# A nanobody on the helical face of a DUF4031 protein

The surface we are concerned with lay mostly along one helix of a DUF4031 domain-containing protein. It offered a hydrophobic strip built around a methionine, with two lysines at its edge and a tryptophan and an arginine on a neighbouring helix.

The target sequence was: MAVYVDDMRAPYGRMVMCHMLADTDQELHAMAARIGVARRWHQKAGTPHSHYDICLSKRMKAVAAGAVEIGRPDVAALIQRKRAATANDGEA

The starting nanobody was: QLQLVESGGGLVQAGGSMRLSCAASGSISNYVMGWHRQAPGKQRELVAAIYGDITLYDDSVKGRFTISRDNTKNTVYLQMNSLKVEDTAVYYCARHEDDAYGLIYWGQGTQVTVSS

Computed backbone of the complex, before any changes:
């Protein structure tokens, strides 16, 4: 399981949310369905920055379901890993 | 209609301890429960949240505050240790609804004043 949540510092209008990311979009969508987050909250599909914007309640439920809490350096590292994985797939 | 009633606030010297309670009129067991605070001239901010055994704390209170709950009493607690003057605020209990917009039911608040 490789789904991640960052800190509650993502502004969305007047709300403060966090990002939920994953190693793959399949894992990301599976967690979103599990915690009841609709697809319209999915951003940047098909890119290394693919994520959902989620509120505090959904963040806590994601962690209870196995999501890993990460900070900004960990988000940057995740994005770089996903970029590297995409480059390697293109070599086949 | 859900009601949340905070108690336990008051005046305390810096370095002291205080325990807040939040009695809910309905079930809390499947909800994210939280404590928020609002200092004069500031916006209301999350202090701590709890869901099952999962907790989340604002960095400013980590190691000093502990959120807990008793589902059989529909009560949430906030144990506050090593209090600082900057912890002075009205503290609000919150039940965070399970929806995409993050609807929150608020208590009326309890004043905590930390004197030096």
């Amino acid at each position: 399981m490789a789904v991640y949540v960052d800190d509650m510092r993502a502004p969305y209008g007047r709300m403060v949310m966090c990002h939920m990311l994953a190693d793959t979009d399949q894992e990301l969508h599976a967690m979103a369905a599990r915690i009841g987050v609709a697809r319209r909250w999915h951003q940047k599909a098909g890119t290394p920055h693919s994520h959902y914007d989620i509120c505090l309640s959904k963040r806590m439920k994601a962690v209870a379901a196995g999501a890993v809490e990460i900070g900004r350096p960990d988000v940057a590292a995740l994005i770089q890993r996903k970029r590297a994985a995409t480059a390697n797939d293109g070599e086949a | 209609q859900l009601q949340l009633v905070e108690s336990g606030g008051g005046l305390v010297q810096a370095g002291g301890s205080m325990r807040l309670s939040c009695a809910a009129s309905g079930s809390i067991s499947n909800y994210v429960m939280g404590w928020h605070r609002q200092a004069p001239g500031k916006q209301r901010e999350l202090v701590a949240a709890i869901y099952g055994d999962i907790t989340l704390y604002d960095d400013s209170v980590k190691g000093r505050f502990t959120i807990s709950r008793d589902n059989t009493k529909n009560t949430v607690y906030l144990q506050m240790n090593s209090l600082k003057v900057e912890d002075t605020a009205v503290y609000y209990c919150a039940r965070h609804e399970d929806d995409a917009y993050g609807l929150i039911y608020w208590g009326q608040g309890t004043q905590v004043t930390v004197s030096s």

Every structure and outcome here was predicted by computer, and none was checked at the bench. Numbering runs sequentially along each chain, without an antibody scheme.

At the outset, the binder's CDR2 covered the strip at target L56, M60, V63 and A64, helped by CDR1 and the framework. CDR3 met target S57, K58 and K61 and reached across to R40 and W41. All mutations were in the binder, and each variant was compared with its parent, the best design up to that point.

## The hydrophobic strip

We begin with I54→V + I104→V. Binder I54, in CDR2, rested against target M60, V63 and A64, while I104, in CDR3, had no lasting contact.

The variant ranked higher and became the parent. V54 kept the same three partners, although the salt bridge from binder D59 to target R9 disappeared. These contacts did not explain the gain, and neither mutation could be credited alone.

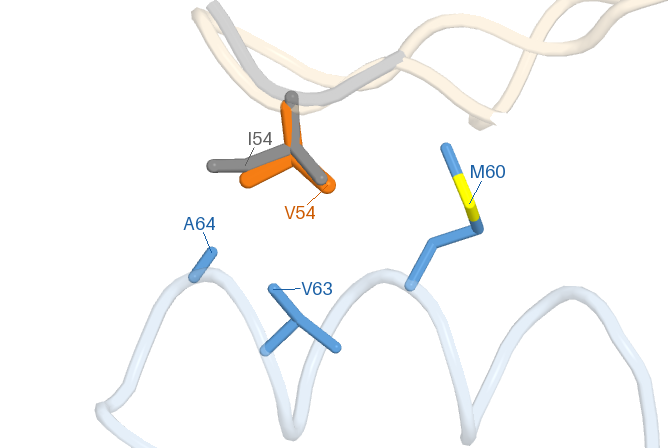
I54→V is shown with the old side chain in gray, the new one in orange, and target M60, V63 and A64 in blue. Only one of the repeated predictions is pictured each time, with dashes for its possible hydrogen bonds; the text follows the consensus of the predictions, so the two can differ.

In Y51→D + E97→D, the CDR2 tyrosine had lain across target M60, K61 and A64, and the CDR3 glutamate had made a backbone hydrogen bond to target S57.

This pair ranked far lower, and no reliable binding pose emerged. Putting a charge against the hydrophobic strip was a plausible cause, though the two mutations were not separated.

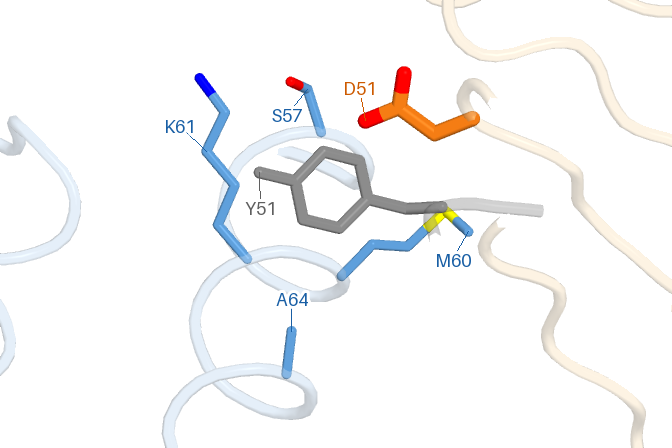
Y51→D is shown with target S57, M60, K61 and A64.

## The lysines and the neighbouring helix

D98→E lengthened a CDR3 acid that formed salt bridges with target K58 and K61.

The ranking hardly moved, so the parent stayed. E98 kept both bridges, suggesting that either acid could serve. Nearby, binder Y101 traded target R40 for V37, D53 and I54, while binder E97 and A100 lost their contacts with target S57 and W41, respectively.

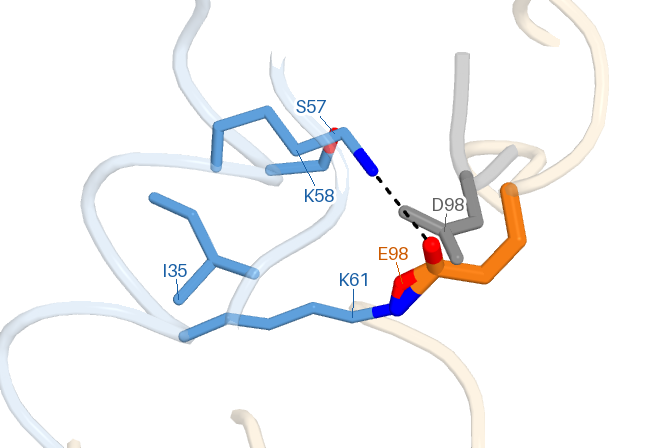
D98→E appears beside target S57, K58 and K61.

A100→V enlarged a CDR3 alanine that touched target W41.

It ranked level with the parent and was not kept. The valine reached target V37 as well as W41, but that extra hydrophobic contact apparently bought little.

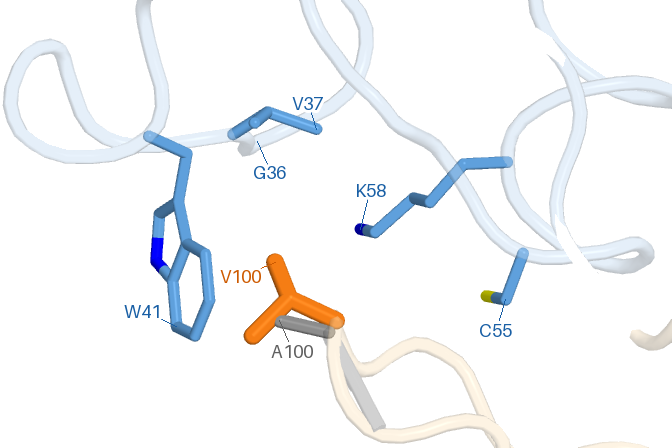
A100→V is drawn with target V37, W41, C55 and K58.

## The margins of the site

V54→Y put an aromatic ring where the binder's valine met target M60, V63 and A64.

It underperformed badly in silico. The tyrosine hydrogen-bonded to target R59 and E69 and lay against M60, V63 and E69, but no longer against A64. A compact aliphatic side chain probably fitted better, and new hydrogen bonds need not repay the cost of taking polar groups out of water.

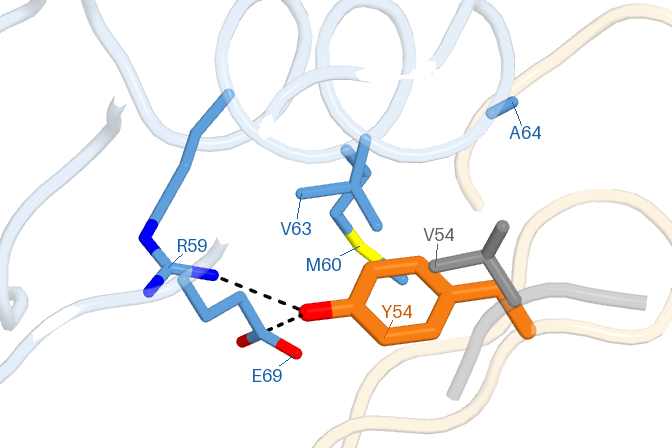
V54→Y appears among target R59, M60, V63, A64 and E69.

Over in CDR3, Y101→I replaced a tyrosine that leaned on target M15 and W41 and hydrogen-bonded to R40.

The result was roughly a tie, and the parent stood. Isoleucine retained both packing contacts without the hydrogen bond, which suggested that the bond was dispensable.

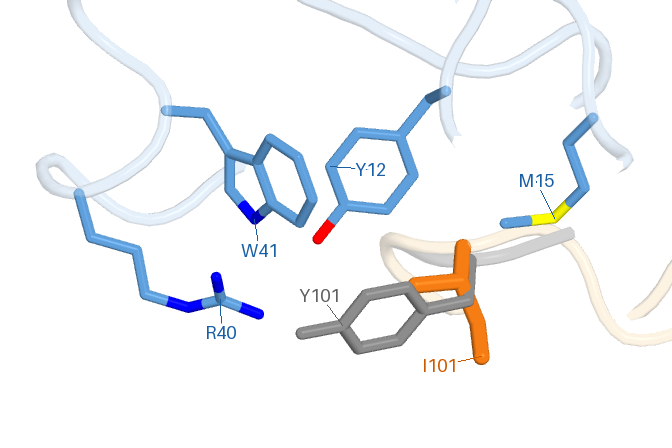
Y101→I is shown with target Y12, M15, R40 and W41.

## The CDR1 side

V32→T exchanged a methyl group for a hydroxyl on a residue touching target S57 and M60.

This variant outperformed the parent in silico and took its place. T32 kept both contacts and added target L56, against which binder A49 now also settled. No new hydrogen bond appeared, so the benefit may have come from snugger seating, with a more polar group beside the target serine.

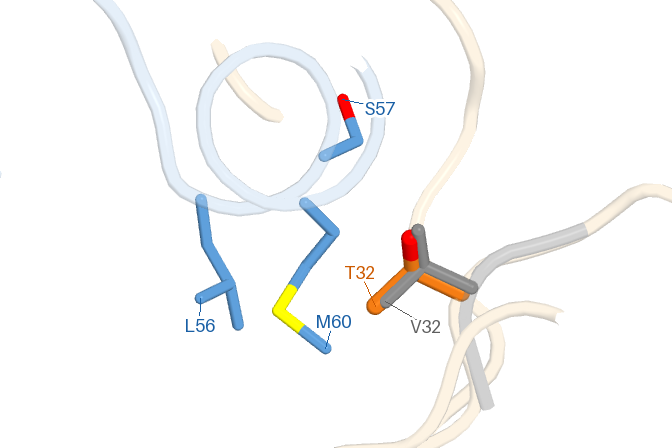
V32→T is drawn beside target L56, S57 and M60.

S29→A removed a hydroxyl from a CDR1 residue that made no persistent contact with the target.

The rank was essentially unchanged, and serine was retained. Alanine made no steady contact either, as one would expect outside the interface.

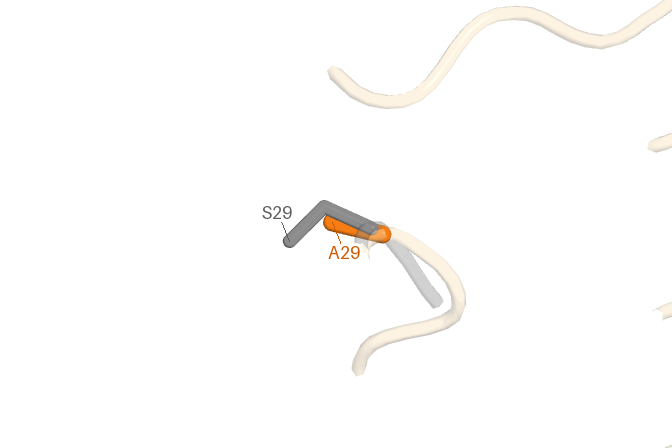
S29→A is shown with no target residue near enough to draw.

## Around the target methionine

Y51→W enlarged the binder ring that covered target M60, K61 and A64.

The variant ranked lower. Tryptophan covered the same residues, and binder T32 and H96 gained hydrogen bonds to target S57, but binder Y101 lost hold of target M15 and R40. The larger ring may have shifted the nanobody at the expense of that edge.

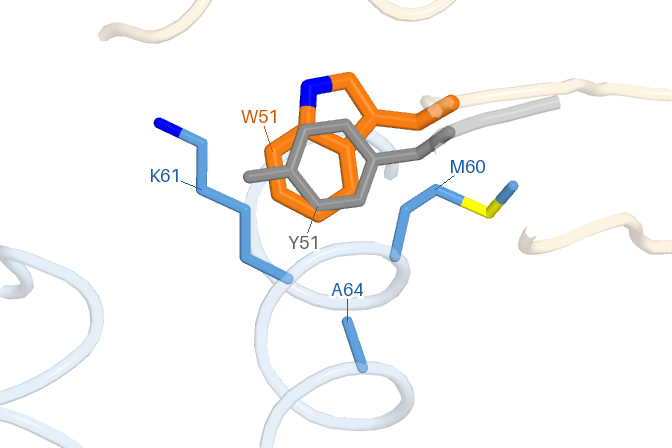
Y51→W appears with target M60, K61 and A64.

T55→A + D98→E changed a CDR2 threonine that only grazed target M60, along with the aspartate bridging target K58 and K61.

Together they underperformed in silico. A55 remained marginal, while E98 kept the bridge to K61 but made a backbone hydrogen bond to K58 in place of the other. That lost bridge may have mattered, but D98→E had been neutral in an earlier parent and T55→A was never tried alone, so the cause stayed open.

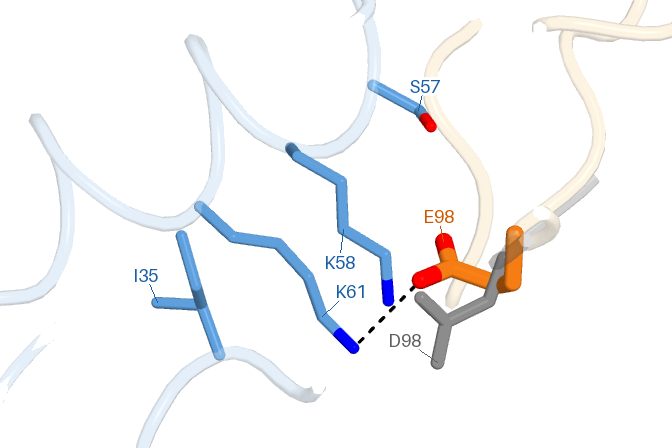
D98→E is shown near target S57, K58 and K61.

A49→Y introduced a large side chain where a CDR2 alanine sat against target L56 and M60.

It ranked far below the parent. Tyrosine touched the same two residues, and binder Y101 lost contact with target M15. The likeliest reading was that a space suited to a methyl group could not comfortably hold a ring.

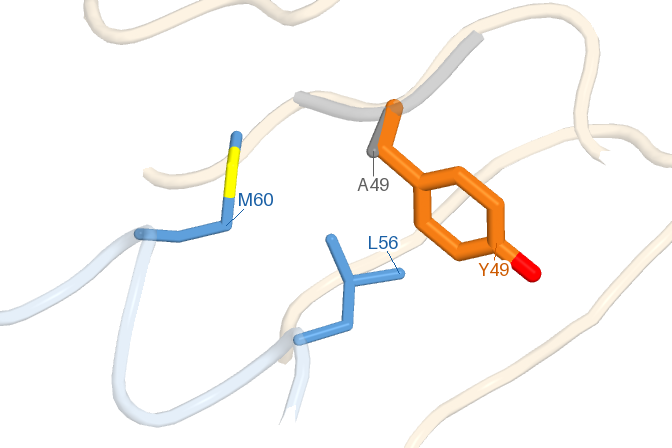
A49→Y is drawn with target L56 and M60.

Y51→G removed the binder side chain spanning target M60, K61 and A64.

The variant ranked much lower. Glycine scarcely reached M60, and binder T32 and A49 lost that methionine too, despite a few new contacts elsewhere. The ring thus seemed both to cover the strip and to help seat its neighbours.

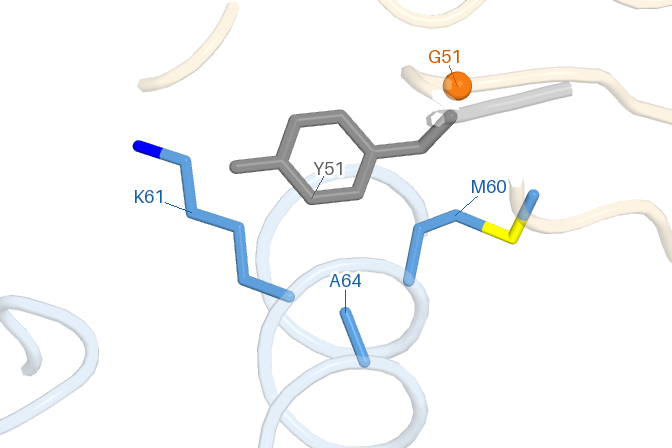
Y51→G is shown beside target M60, K61 and A64.

Y51→M offered those same three target residues a flexible hydrophobic chain in place of the ring.

This too underperformed by a wide margin in silico. Methionine reached target M60 and K61 but missed A64. Binder T32 lost target M60 and binder V54 lost target V63, although contacts appeared at target P11. Hydrophobicity alone apparently could not replace the ring's broad, flat shape.

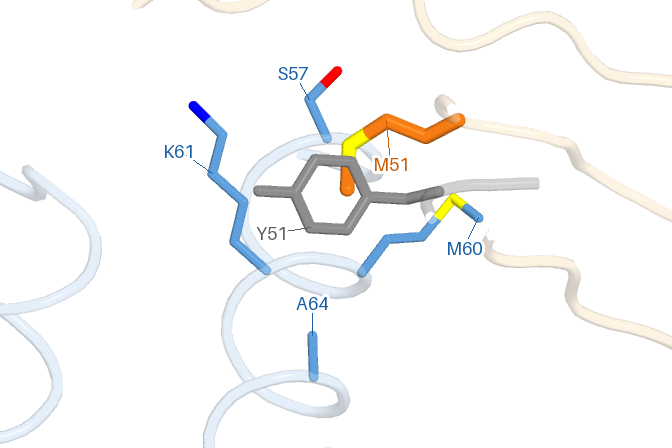
Y51→M appears with target S57, M60, K61 and A64.

## The backbone and charges facing CDR3

A100→N placed an amide where the binder's alanine touched target W41.

It ranked higher and was carried forward as the parent. N100 nestled among target V37, W41, I54 and K58 and hydrogen-bonded to the backbone of target D53 and C55. Binder D99 gained a backbone hydrogen bond to target S57, while binder Y101 left target M15. Since valine had made no difference in an earlier parent, the gain probably came from pairing with the target backbone more than from added bulk.

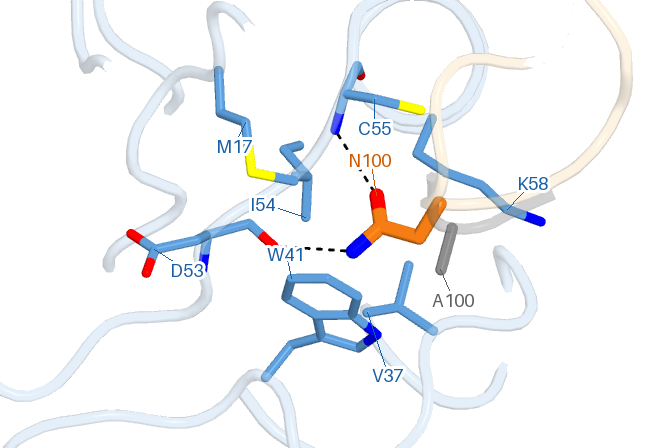
A100→N is drawn among target V37, W41, D53, I54, C55 and K58.

D98→K reversed the charge of the binder residue paired with target K58 and K61.

The variant ranked far lower and could not be placed on the target with confidence. Repulsion between the new lysine and the target's pair, replacing two salt bridges, was the natural inference.

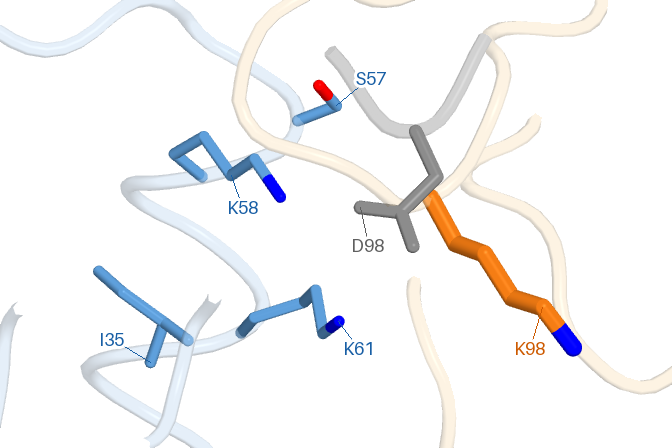
D98→K is laid onto the parent's pose, beside target S57, K58 and K61.

## Packing against the two helices

T32→M + Y51→L altered the threonine touching target L56, S57 and M60 and the tyrosine covering target M60, K61 and A64.

In silico, the pair underperformed heavily. M32 kept the threonine's partners, but L51 missed A64, and binder L46, A49 and H96 all lost target L56, which the binder's own L56 now touched. Loss of the ring would fit the earlier results, though crowding by the methionine could also have contributed.

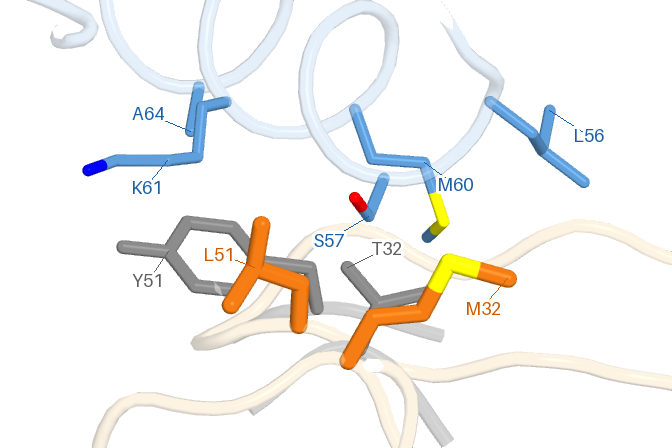
T32→M + Y51→L is shown with target L56, S57, M60, K61 and A64.

Y101→W enlarged the CDR3 ring that hydrogen-bonded to target R40 and rested on W41.

It ranked about even with the parent and was not adopted. Tryptophan lay against both residues without the hydrogen bond, again suggesting that this position accepted varied bulky side chains.

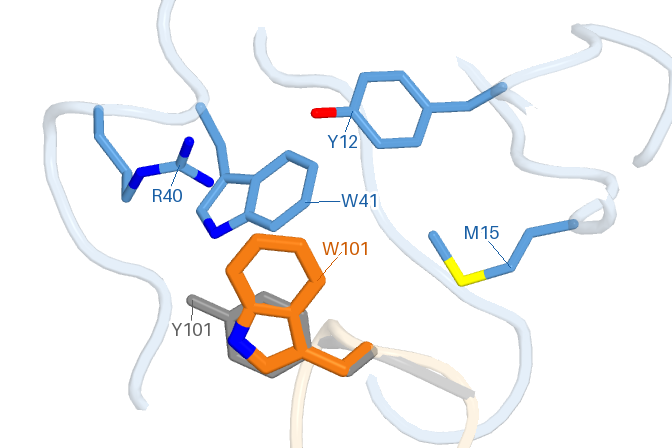
Y101→W appears beside target Y12, M15, R40 and W41.

## What this surface asked of a binder

The best design overall carried V32→T + I54→V + A100→N + I104→V. It ranked far higher than the start, and its interface was predicted with confidence.

Its sequence was: QLQLVESGGGLVQAGGSMRLSCAASGSISNYTMGWHRQAPGKQRELVAAIYGDVTLYDDSVKGRFTISRDNTKNTVYLQMNSLKVEDTAVYYCARHEDDNYGLVYWGQGTQVTVSS

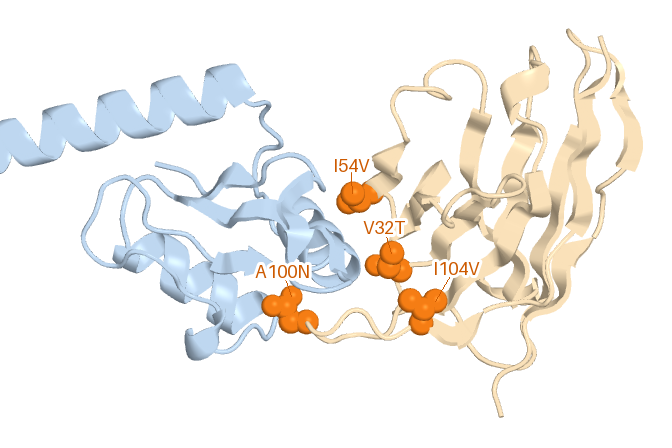
The whole final complex shows the target in pale blue, the binder in pale orange, and the side chains changed from the start as orange spheres.

Over the strip around target M60, the predictions favored a tyrosine at binder position 51 with compact neighbours: threonine at 32, alanine at 49 and a small aliphatic residue at 54, where valine arrived only together with I104→V. In CDR3, they favored an acid at 98 facing the target lysines and an asparagine at 100 to pair with the target backbone. Binder position 101 tolerated tyrosine, isoleucine or tryptophan, and 29 took serine or alanine equally well.

They argued against replacing binder Y51, even with a larger aromatic, against bulky rings at 49 or 54, and against a positive charge at 98. On this surface, predicted binding seemed to depend more on matching local shape and charge than on simply adding contacts.